What set this site apart was a histidine at the point where a strand rich in tyrosine gave way to a loop, with an aspartate directly after it. It belonged to a DUF177 domain-containing protein from Thermodesulfobacteriota, and the binder was a small protein of 70 residues that laid two helices against it. Every structure and every binding outcome described here was computed, not measured, and only experiments could confirm them.

The target sequence: MKIILNNIPEEGLSLHFHRDGDWFRNLLPKREKHDFSLRNVDVSCTAKRIRENVLIDGNLETIVASNCCRCLEITQLPVKSTFRYTFAPAKDGDTEEEELAPEDLEYGYYHDDVIDLDTIIFEQIMLQIPMKALCTDTCKGLCPYCGNNLNMASCGCHADRINEKLAVLKNFKVSDNK
The starting binder: NNFEGLSKSEREELLLKRKIARKIIRLKINALKQAIRDVREGKVEASEDEKEFFIKKARIMIEFYEEQLQ

Here is the predicted structure of the unmutated complex.
């Protein structure tokens, strides 16, 4: 989605649009491996011209498909993001020899009187992708010995090492607080 | 890149603005690379799984920005 700055009305421009999973997959780099996908991305935003700057306020919603971190089943996770970006005209010497602070990642420059919102959407989606996906809060995971999904069945494998000593220690804690 | 209808000075100004805009993309890449180094050097308190996840996301973002420079 591209915005032409000269087409922004004085009262601002309101946009609502969506992207499909193929759009996101085509933006993902080919060299780095990734194990998630998206279904649809719904975006609502406003663009306002303030002097030479363009302020973009918006939100997006999507569903991330990823593997459960415990049992590896495919899990669908709702993701929402609210964002505010400031775009300034490109000027000579603005960023020379400066380090970029983390908050400057929501700051950009425009040239040719065009702003491409797809960069904003990609950045916000990547920020919101969760580290750990769970199919359910009570997921039992995989057996460490045979790899069976313990949510579906017990496998009968047993990690019998120092259970006698640990059982004794566990039993002492219950009586102390009452 | 369509420069038709622009004067020589207009074309030079536009090319300069594009160079400055590309500098910001390079600064974003450098910030992500520095964050990866900080995580690998133990400057951030996080589990090994959290560090690995952050580095993976940062590399995806770096490649995305590098493609914009091409």
């Amino acid at each position: 989605m591209k915005i032409i700055l000269n087409n922004i009305p004085e009262e601002g421009l309101s946009l609502h649009f969506h992207r499909d999973g193929d759009w996101f997959r085509n933006l993902l780099p080919k060299r780095e491996k990734h194990d998630f996908s998206l279904r649809n991305v719904d975006v609502s935003c406003t663009a306002k011209r303030i002097r030479e700057n363009v302020l973009i306020d918006g939100n997006l919603e999507t569903i991330v498909a990823s593997n459960c971190c415990r049992c590896l089943e495919i899990t669908q996770l709702p993701v929402k993001s609210t964002f505010r970006y400031t775009f300034a005209p490109a000027k000579d010497g603005d960023t020379e020899e400066e380090e970029l602070a983390p908050e400057d990642l929501e700051y950009g420059y425009y040239h040719d009187d065009v702003i491409d919102l797809d960069t904003i959407i990609f950045e916000q989606i990547m920020l919101q992708i969760p580290m750990k996906a769970l199919c359910t809060d009570t997921c039992k995971g995989l057996c460490p010995y045979c790899g069976n999904n313990l949510n579906m069945a017990s496998c009968g494998c047993h990690a019998d090492r120092i259970n006698e000593k640990l059982a004794v220690l566990k039993n002492f804690k219950v009586s102390d607080n009452k | 890149n369509n420069f038709e209808g622009l004067s020589k000075s207009e074309r030079e100004e536009l090319l300069l603005k594009r160079k400055i805009a590309r500098k910001i993309i390079r600064l974003k890449i450098n910030a992500l690379k520095q964050a990866i180094r900080d995580v690998r050097e133990g400057k951030v308190e996080a589990s090994e799984d959290e560090k690995e996840f952050f580095i993976k996301k940062a590399r995806i973002m770096i490649e995305f920005y590098e493609e914009q420079l091409q």

In the starting model, the binder's first helix ran past the target's Tyr109, His111 and Asp112, where Arg18 paired with the aspartate. Its second helix covered the target's Met126 to Met131 and reached Pro29 and Arg31. That design was the first parent sequence, the one each substitution was compared with until something replaced it.

The first step put histidine in place of Ala21, on the first helix. As for this substitution, the binder was predicted to end up binding about as well as before. Ala21 had rested against the target's His111, and the new histidine did the same. The larger, more polar ring probably added little that the small methyl group lacked. The parent sequence stayed.

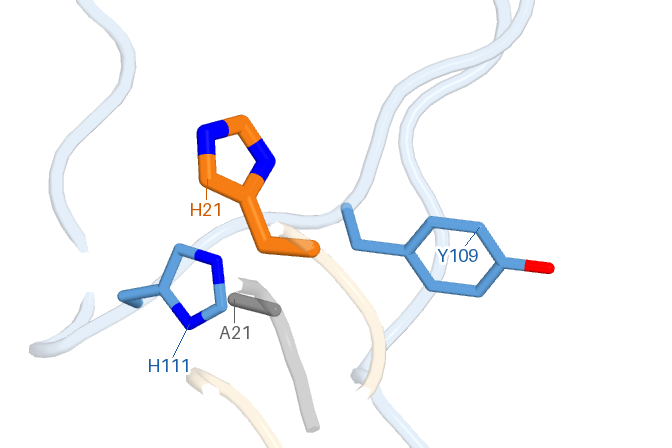
Histidine in place of Ala21, with the old side chain in gray, the new one in orange, and the target's Tyr109 and His111 in blue. In every panel, a dashed line is a polar contact in that particular model; the description keeps to bonds found in a majority of the models.

Then came phenylalanine in place of Leu14, near the start of the same helix. The variant showed unchanged binding in the predictions. Leu14 had only grazed the target's Asp112, and Phe14 made no steady contact at all. A nonpolar side chain has little to offer an aspartate, so the swap probably cost nothing. The parent sequence stayed.

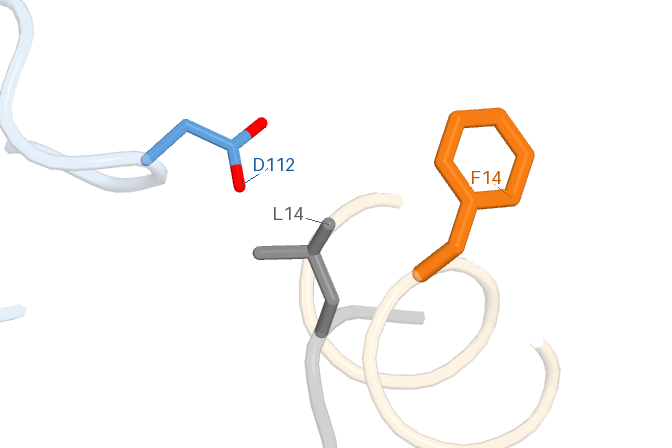
Phenylalanine in place of Leu14, near the target's Asp112.

On the second helix, glutamate took the place of Arg59. Given this substitution, the variant was expected to equal the parent sequence in binding the target. Arg59 had lain against the target's Glu32. Glu59 let go of it, as two negative charges might, while the neighboring Ile60 gained contact with the target's His34. The lost contact was probably worth little. The parent sequence stayed.

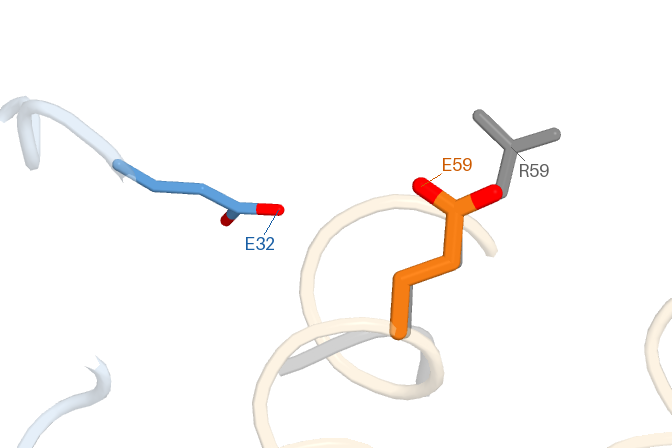
Glutamate in place of Arg59, with the target's Glu32.

Two substitutions were then made together: arginine in place of Lys17 and glutamine in place of Arg59. As for the pair, the binder was predicted to end up binding about as well as before. Lys17 had made slight contact with the target's Ala90 and His111, and Arg17 settled against His111. Gln59 lost Glu32, and the binder's Glu63 no longer lay against the target's Arg31. Small gains and losses may have canceled, but the pair cannot show which mattered. The parent sequence stayed.

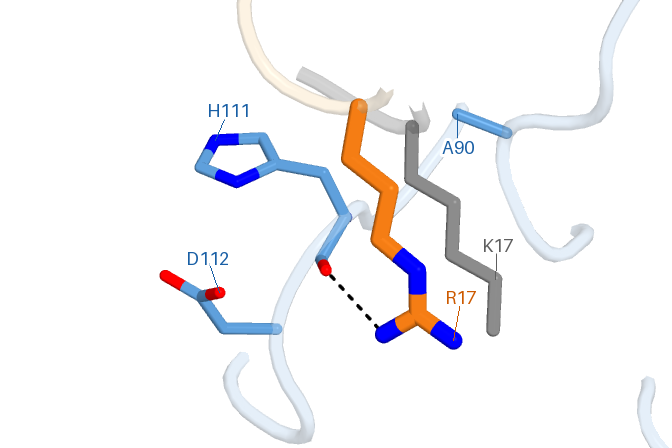
Arginine in place of Lys17, with the target's Ala90, His111 and Asp112.

Next, alanine replaced Arg59. The variant showed unchanged binding in the predictions. Even this short, uncharged side chain stayed against the target's Glu32, as the arginine had. Charge at this position seemed to matter little. The parent sequence stayed.

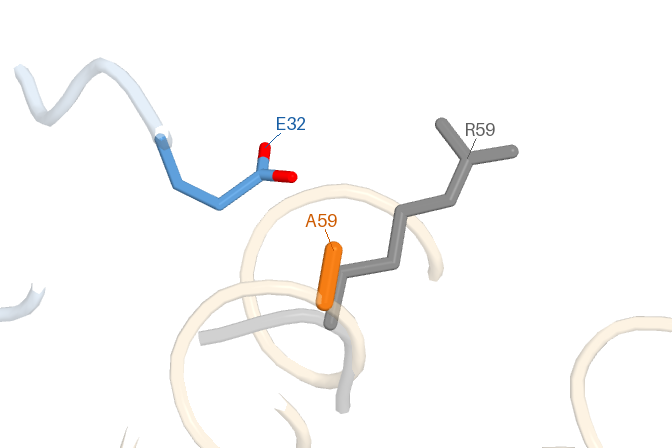
Alanine in place of Arg59, with the target's Glu32.

Lysine in place of Arg59 kept the positive charge. Given this substitution, the variant was expected to equal the parent sequence in binding the target. Lys59 touched the target's Glu32 just as Arg59 had, so like had replaced like. The parent sequence stayed.

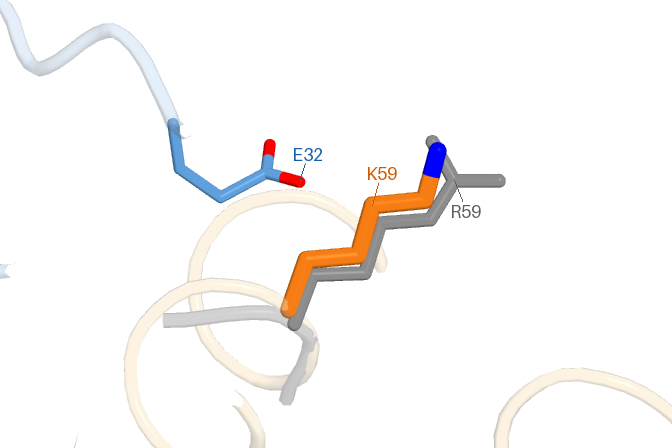
Lysine in place of Arg59, with the target's Glu32.

Back on the first helix, phenylalanine took the place of Leu27. As for this substitution, the binder was predicted to end up binding better. Leu27 had touched the target's Leu100, and Phe27 touched both Leu100 and Leu105. A larger nonpolar ring plausibly suited this greasy patch. On the second helix, Glu50 moved from the target's Met131 to Lys132, and Phe53 exchanged Pro130 for Phe36 and Cys69. Phe27 was carried forward in a new parent sequence.

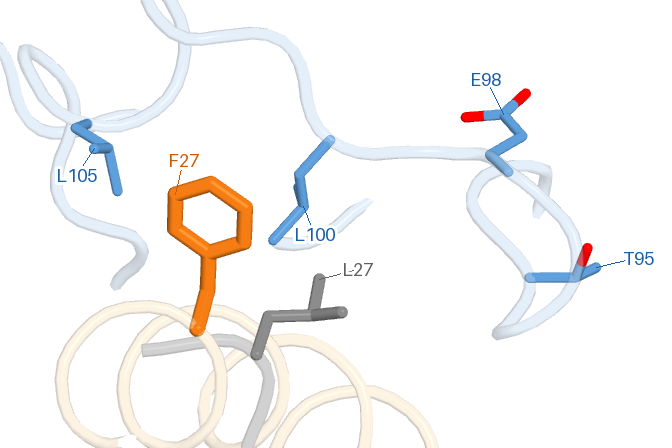
Phenylalanine in place of Leu27, with the target's Thr95, Glu98, Leu100 and Leu105.

Serine then replaced Glu50, at the start of the second helix. The variant showed poorer binding in the predictions. Glu50 had formed a salt bridge with the target's Lys132, whereas Ser50 only brushed Lys132 and Met131. Losing the negative charge opposite a lysine is the likely reason, even though Arg59 gained a salt bridge with the target's Glu32. The parent sequence, with Phe27, stayed.

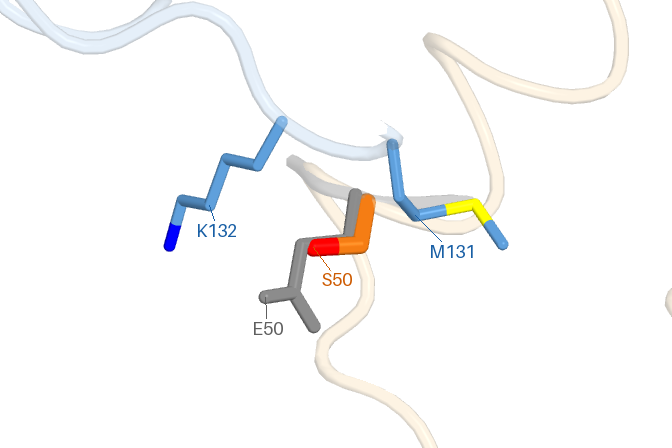
Serine in place of Glu50, with the target's Met131 and Lys132.

Arginine in place of Glu50 reversed the charge at the same position. Given this substitution, the variant was expected to fall short of the parent sequence in binding the target. The salt bridge between Glu50 and the target's Lys132 could not survive, and the modelling gave no trustworthy placement for the variant. Two positive charges facing each other would be expected to repel. The parent sequence stayed.

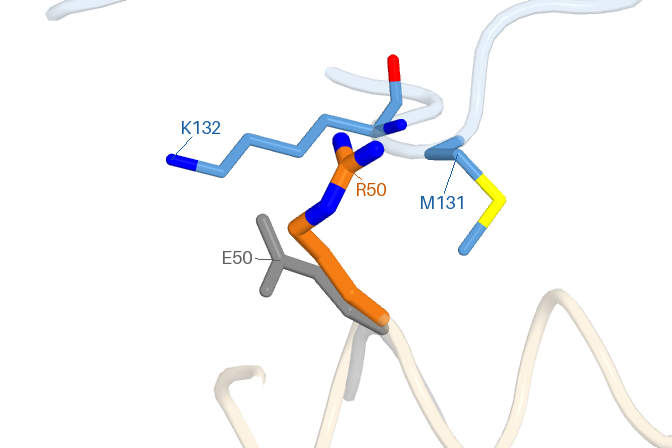
Arginine in place of Glu50, laid onto the earlier design's pose, with the target's Met131 and Lys132.

Two substitutions on the first helix came together: phenylalanine in place of Leu14 and phenylalanine in place of Arg18. As for the pair, the binder was predicted to end up binding worse. Leu14 had touched the target's His111 and Asp112, and Arg18 had touched His111 while forming a salt bridge with Asp112. No reliable pose was found for the variant. Phe14 alone had been neutral in the starting design, so the loss of Arg18's charge is a reasonable suspect, though not an isolated one. The parent sequence stayed.

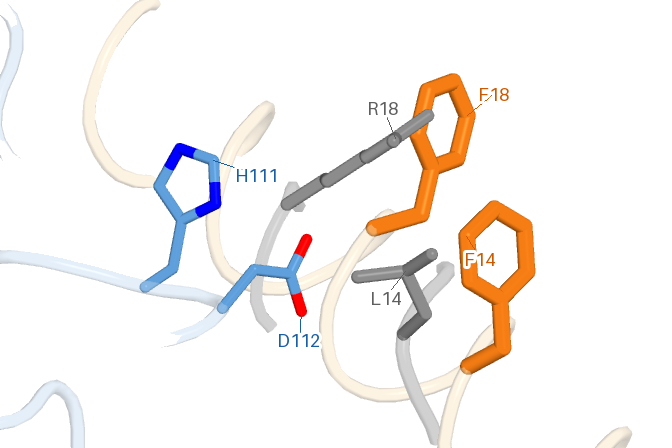
Phenylalanine in place of Leu14 and of Arg18, with the target's His111 and Asp112.

Glutamate in place of Asp49 lengthened an acidic side chain beside Glu50. The variant showed poorer binding in the predictions. Asp49 had made only slight contact with the target's Cys69 and Arg70, while Glu49 formed a salt bridge with Lys132. Phe53 gave up Cys69 and took up Pro130. On paper the contacts looked no poorer, so they do not explain the result. The parent sequence stayed.

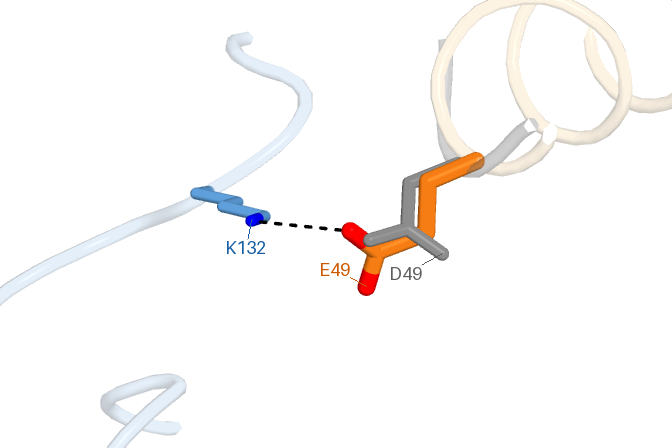
Glutamate in place of Asp49, the old binder laid onto the new pose, with the target's Lys132.

Lysine in place of Glu4, in the loop before the first helix, was paired with leucine in place of Ile24. Given both, the variant was expected to fall short of the parent sequence in binding the target. Glu4 had touched nothing steadily, and Ile24 had rested on the target's Tyr109. The model could not place the variant with confidence. Isoleucine and leucine are equally greasy and differ only in shape, so the contacts leave the cause open. The parent sequence stayed.

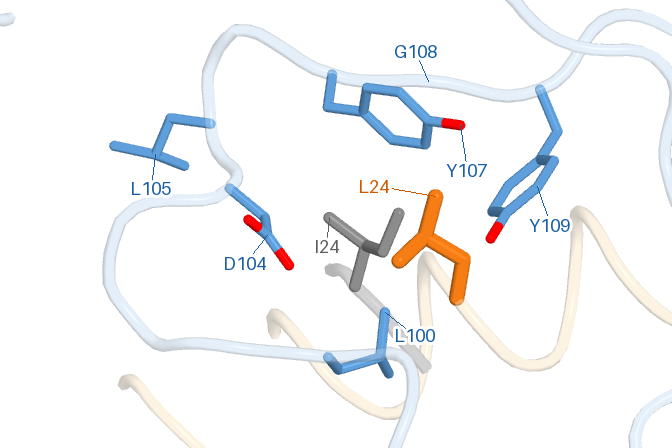
Leucine in place of Ile24, with the target's Leu100, Asp104, Leu105, Tyr107, Gly108 and Tyr109.

Another pair followed: glutamate in place of Lys19 and glutamine in place of Lys57. As for the two together, the binder was predicted to end up binding about as well as before. Residue 19 faced no target residue either way. Lys57 had touched the target's Phe36, Met126 and Ile129 and hydrogen-bonded to the backbone of the last two; Gln57 kept only faint contact. Phe64 gained Pro29, and Glu50 and Phe53 shifted to Met131 and Pro130, which may have made up the difference. The parent sequence stayed.

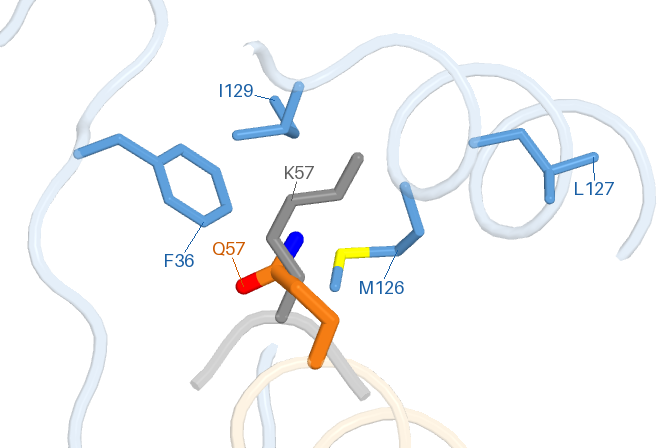
Glutamine in place of Lys57, with the target's Phe36, Met126, Leu127 and Ile129.

Tyrosine then took the place of Leu32, toward the far end of the first helix. The variant showed far better binding in the predictions. Leu32 had made no steady contact, whereas Tyr32 lay against the target's Leu105 and Glu123 and hydrogen-bonded to Glu123. A ring carrying a polar hydroxyl plausibly suits a spot with a greasy neighbor and an acidic one. The whole pose also shifted, and Lys17 gained a salt bridge with the target's Asp112. Tyr32 joined Phe27 in the new parent sequence.

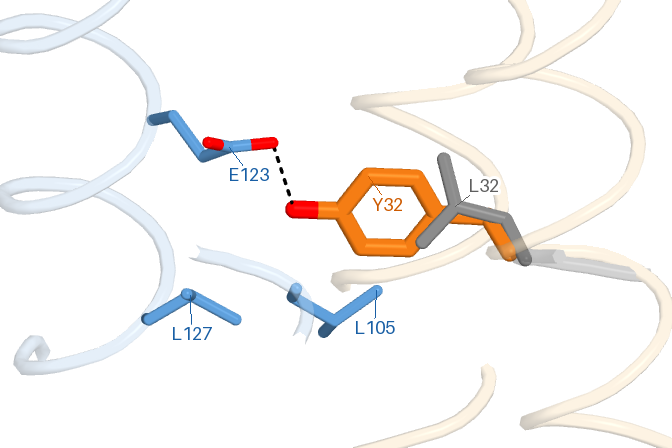
Tyrosine in place of Leu32, the old binder laid onto the new pose, with the target's Leu105, Glu123 and Leu127.

Near the end of the second helix, leucine in place of Tyr65 was combined with glutamate in place of Gln68. Given both, the variant was expected to fall far short of the parent sequence in binding the target. Tyr65 had touched the target's Thr119 and hydrogen-bonded to Glu123, while Gln68 had only grazed Thr119. No dependable pose emerged. Leucine cannot make that hydrogen bond, a likely part of the loss, but the pair was never separated. The parent sequence stayed.

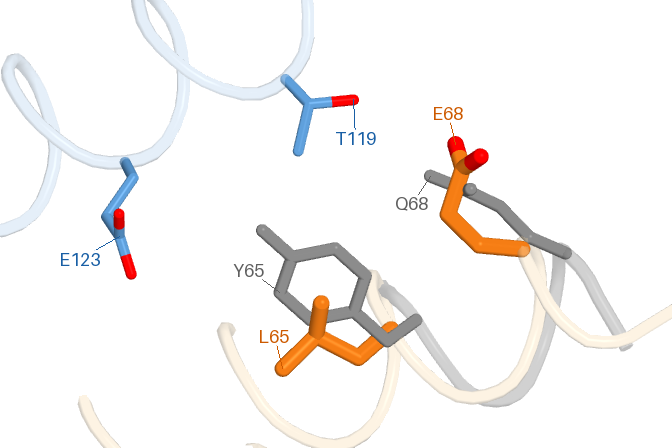
Leucine in place of Tyr65 and glutamate in place of Gln68, with the target's Thr119 and Glu123.

Lysine in place of Arg40 fell at the end of the first helix. As for this substitution, the binder was predicted to end up binding about as well as before. Neither side chain met the target, and both are positively charged, so little change would be expected. The parent sequence stayed.

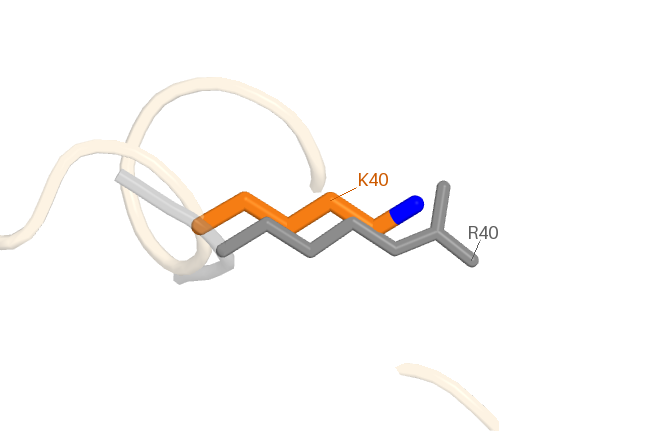
Lysine in place of Arg40, with no target residue close enough to be drawn.

Histidine in place of Ala21 returned, now with aspartate in place of Phe53. The variant with both showed better binding in the predictions. Residue 21 made no steady contact before or after. Phe53 had covered the target's Ile129, Pro130 and Met131; Asp53 kept only Met131 but hydrogen-bonded to its backbone. Nearby, Glu52 gained a salt bridge with Lys132. Acidic side chains plausibly suit this lysine-bearing loop, though the pair was not split in this parent. Both substitutions were carried forward.

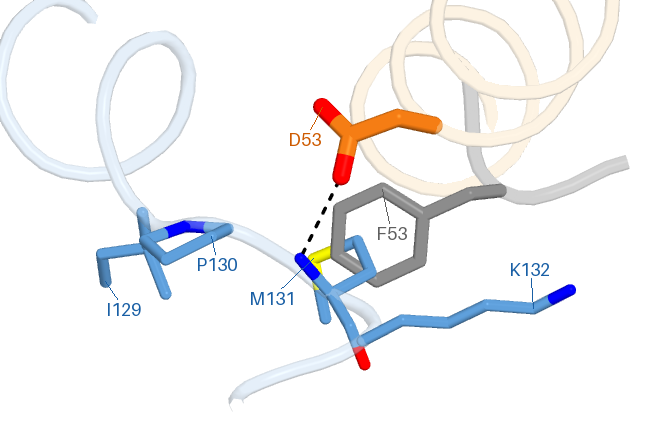
Aspartate in place of Phe53, with the target's Ile129, Pro130, Met131 and Lys132.

Tryptophan in place of Tyr32 was joined by serine in place of Glu66. Given both, the variant was expected to equal the parent sequence in binding the target. Trp32 kept Tyr32's contacts with the target's Leu105 and Glu123, including the hydrogen bond, and added Leu127. Ser66 lost a faint touch on Arg31, and Phe27 lost Glu99. Both aromatic rings carry a polar group, which may be why they served alike. The parent sequence stayed.

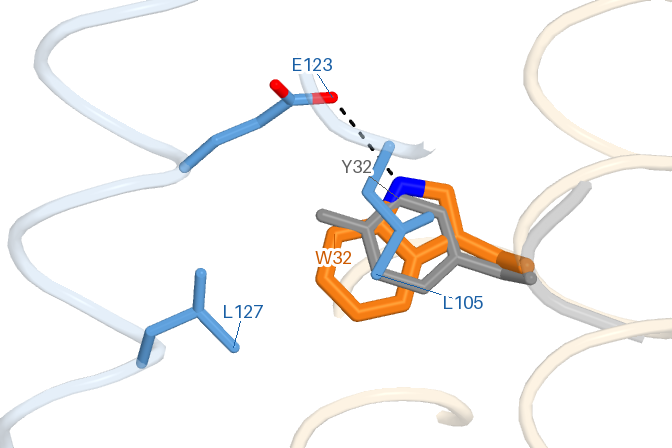
Tryptophan in place of Tyr32, with the target's Leu105, Glu123 and Leu127.

The best design was therefore the parent sequence carrying His21, Phe27, Tyr32 and Asp53, predicted to bind far better than the starting binder.

The best design: NNFEGLSKSEREELLLKRKIHRKIIRFKINAYKQAIRDVREGKVEASEDEKEDFIKKARIMIEFYEEQLQ

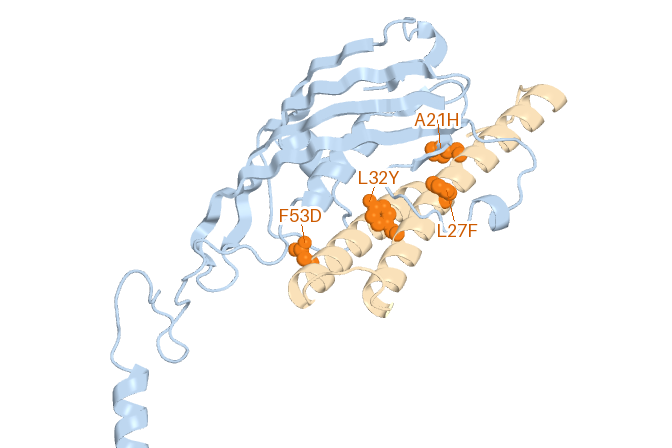
The whole final complex, with the target in pale blue, the binder in pale orange, and the side chains that differ from the start as orange spheres.

Taken together, the predictions favor a binder that matches each part of this target with its own chemistry. On the first helix, position 27 wants a large nonpolar ring, which in the final model met the target's Pro102, Tyr107 and Tyr109. Position 32 wants an aromatic side chain that can also hydrogen-bond, to serve Leu105 and Glu123. Positive charge at 17 and 18 suits the neighborhood of Asp112, though the evidence at 18 came from a pair. Ile24 is best left alone, with the same caution.

On the second helix, the stretch facing Lys132 favors acidic residues. Removing or reversing the charge at 50 was predicted to hurt, and aspartate at 53 came with a gain, shared with His21. Acid alone is not enough, since lengthening Asp49 was predicted to hurt. Tyr65 appears worth keeping for Glu123, again on paired evidence. Ile60, Met61 and Phe64 supply the nonpolar contacts with Pro29, Phe122 and Met126, but were never varied. Position 59 accepted every side chain tried, so it offers freedom and little leverage. What to avoid is positive charge facing Lys132, and probably the loss of polar groups that answer Asp112 and Glu123.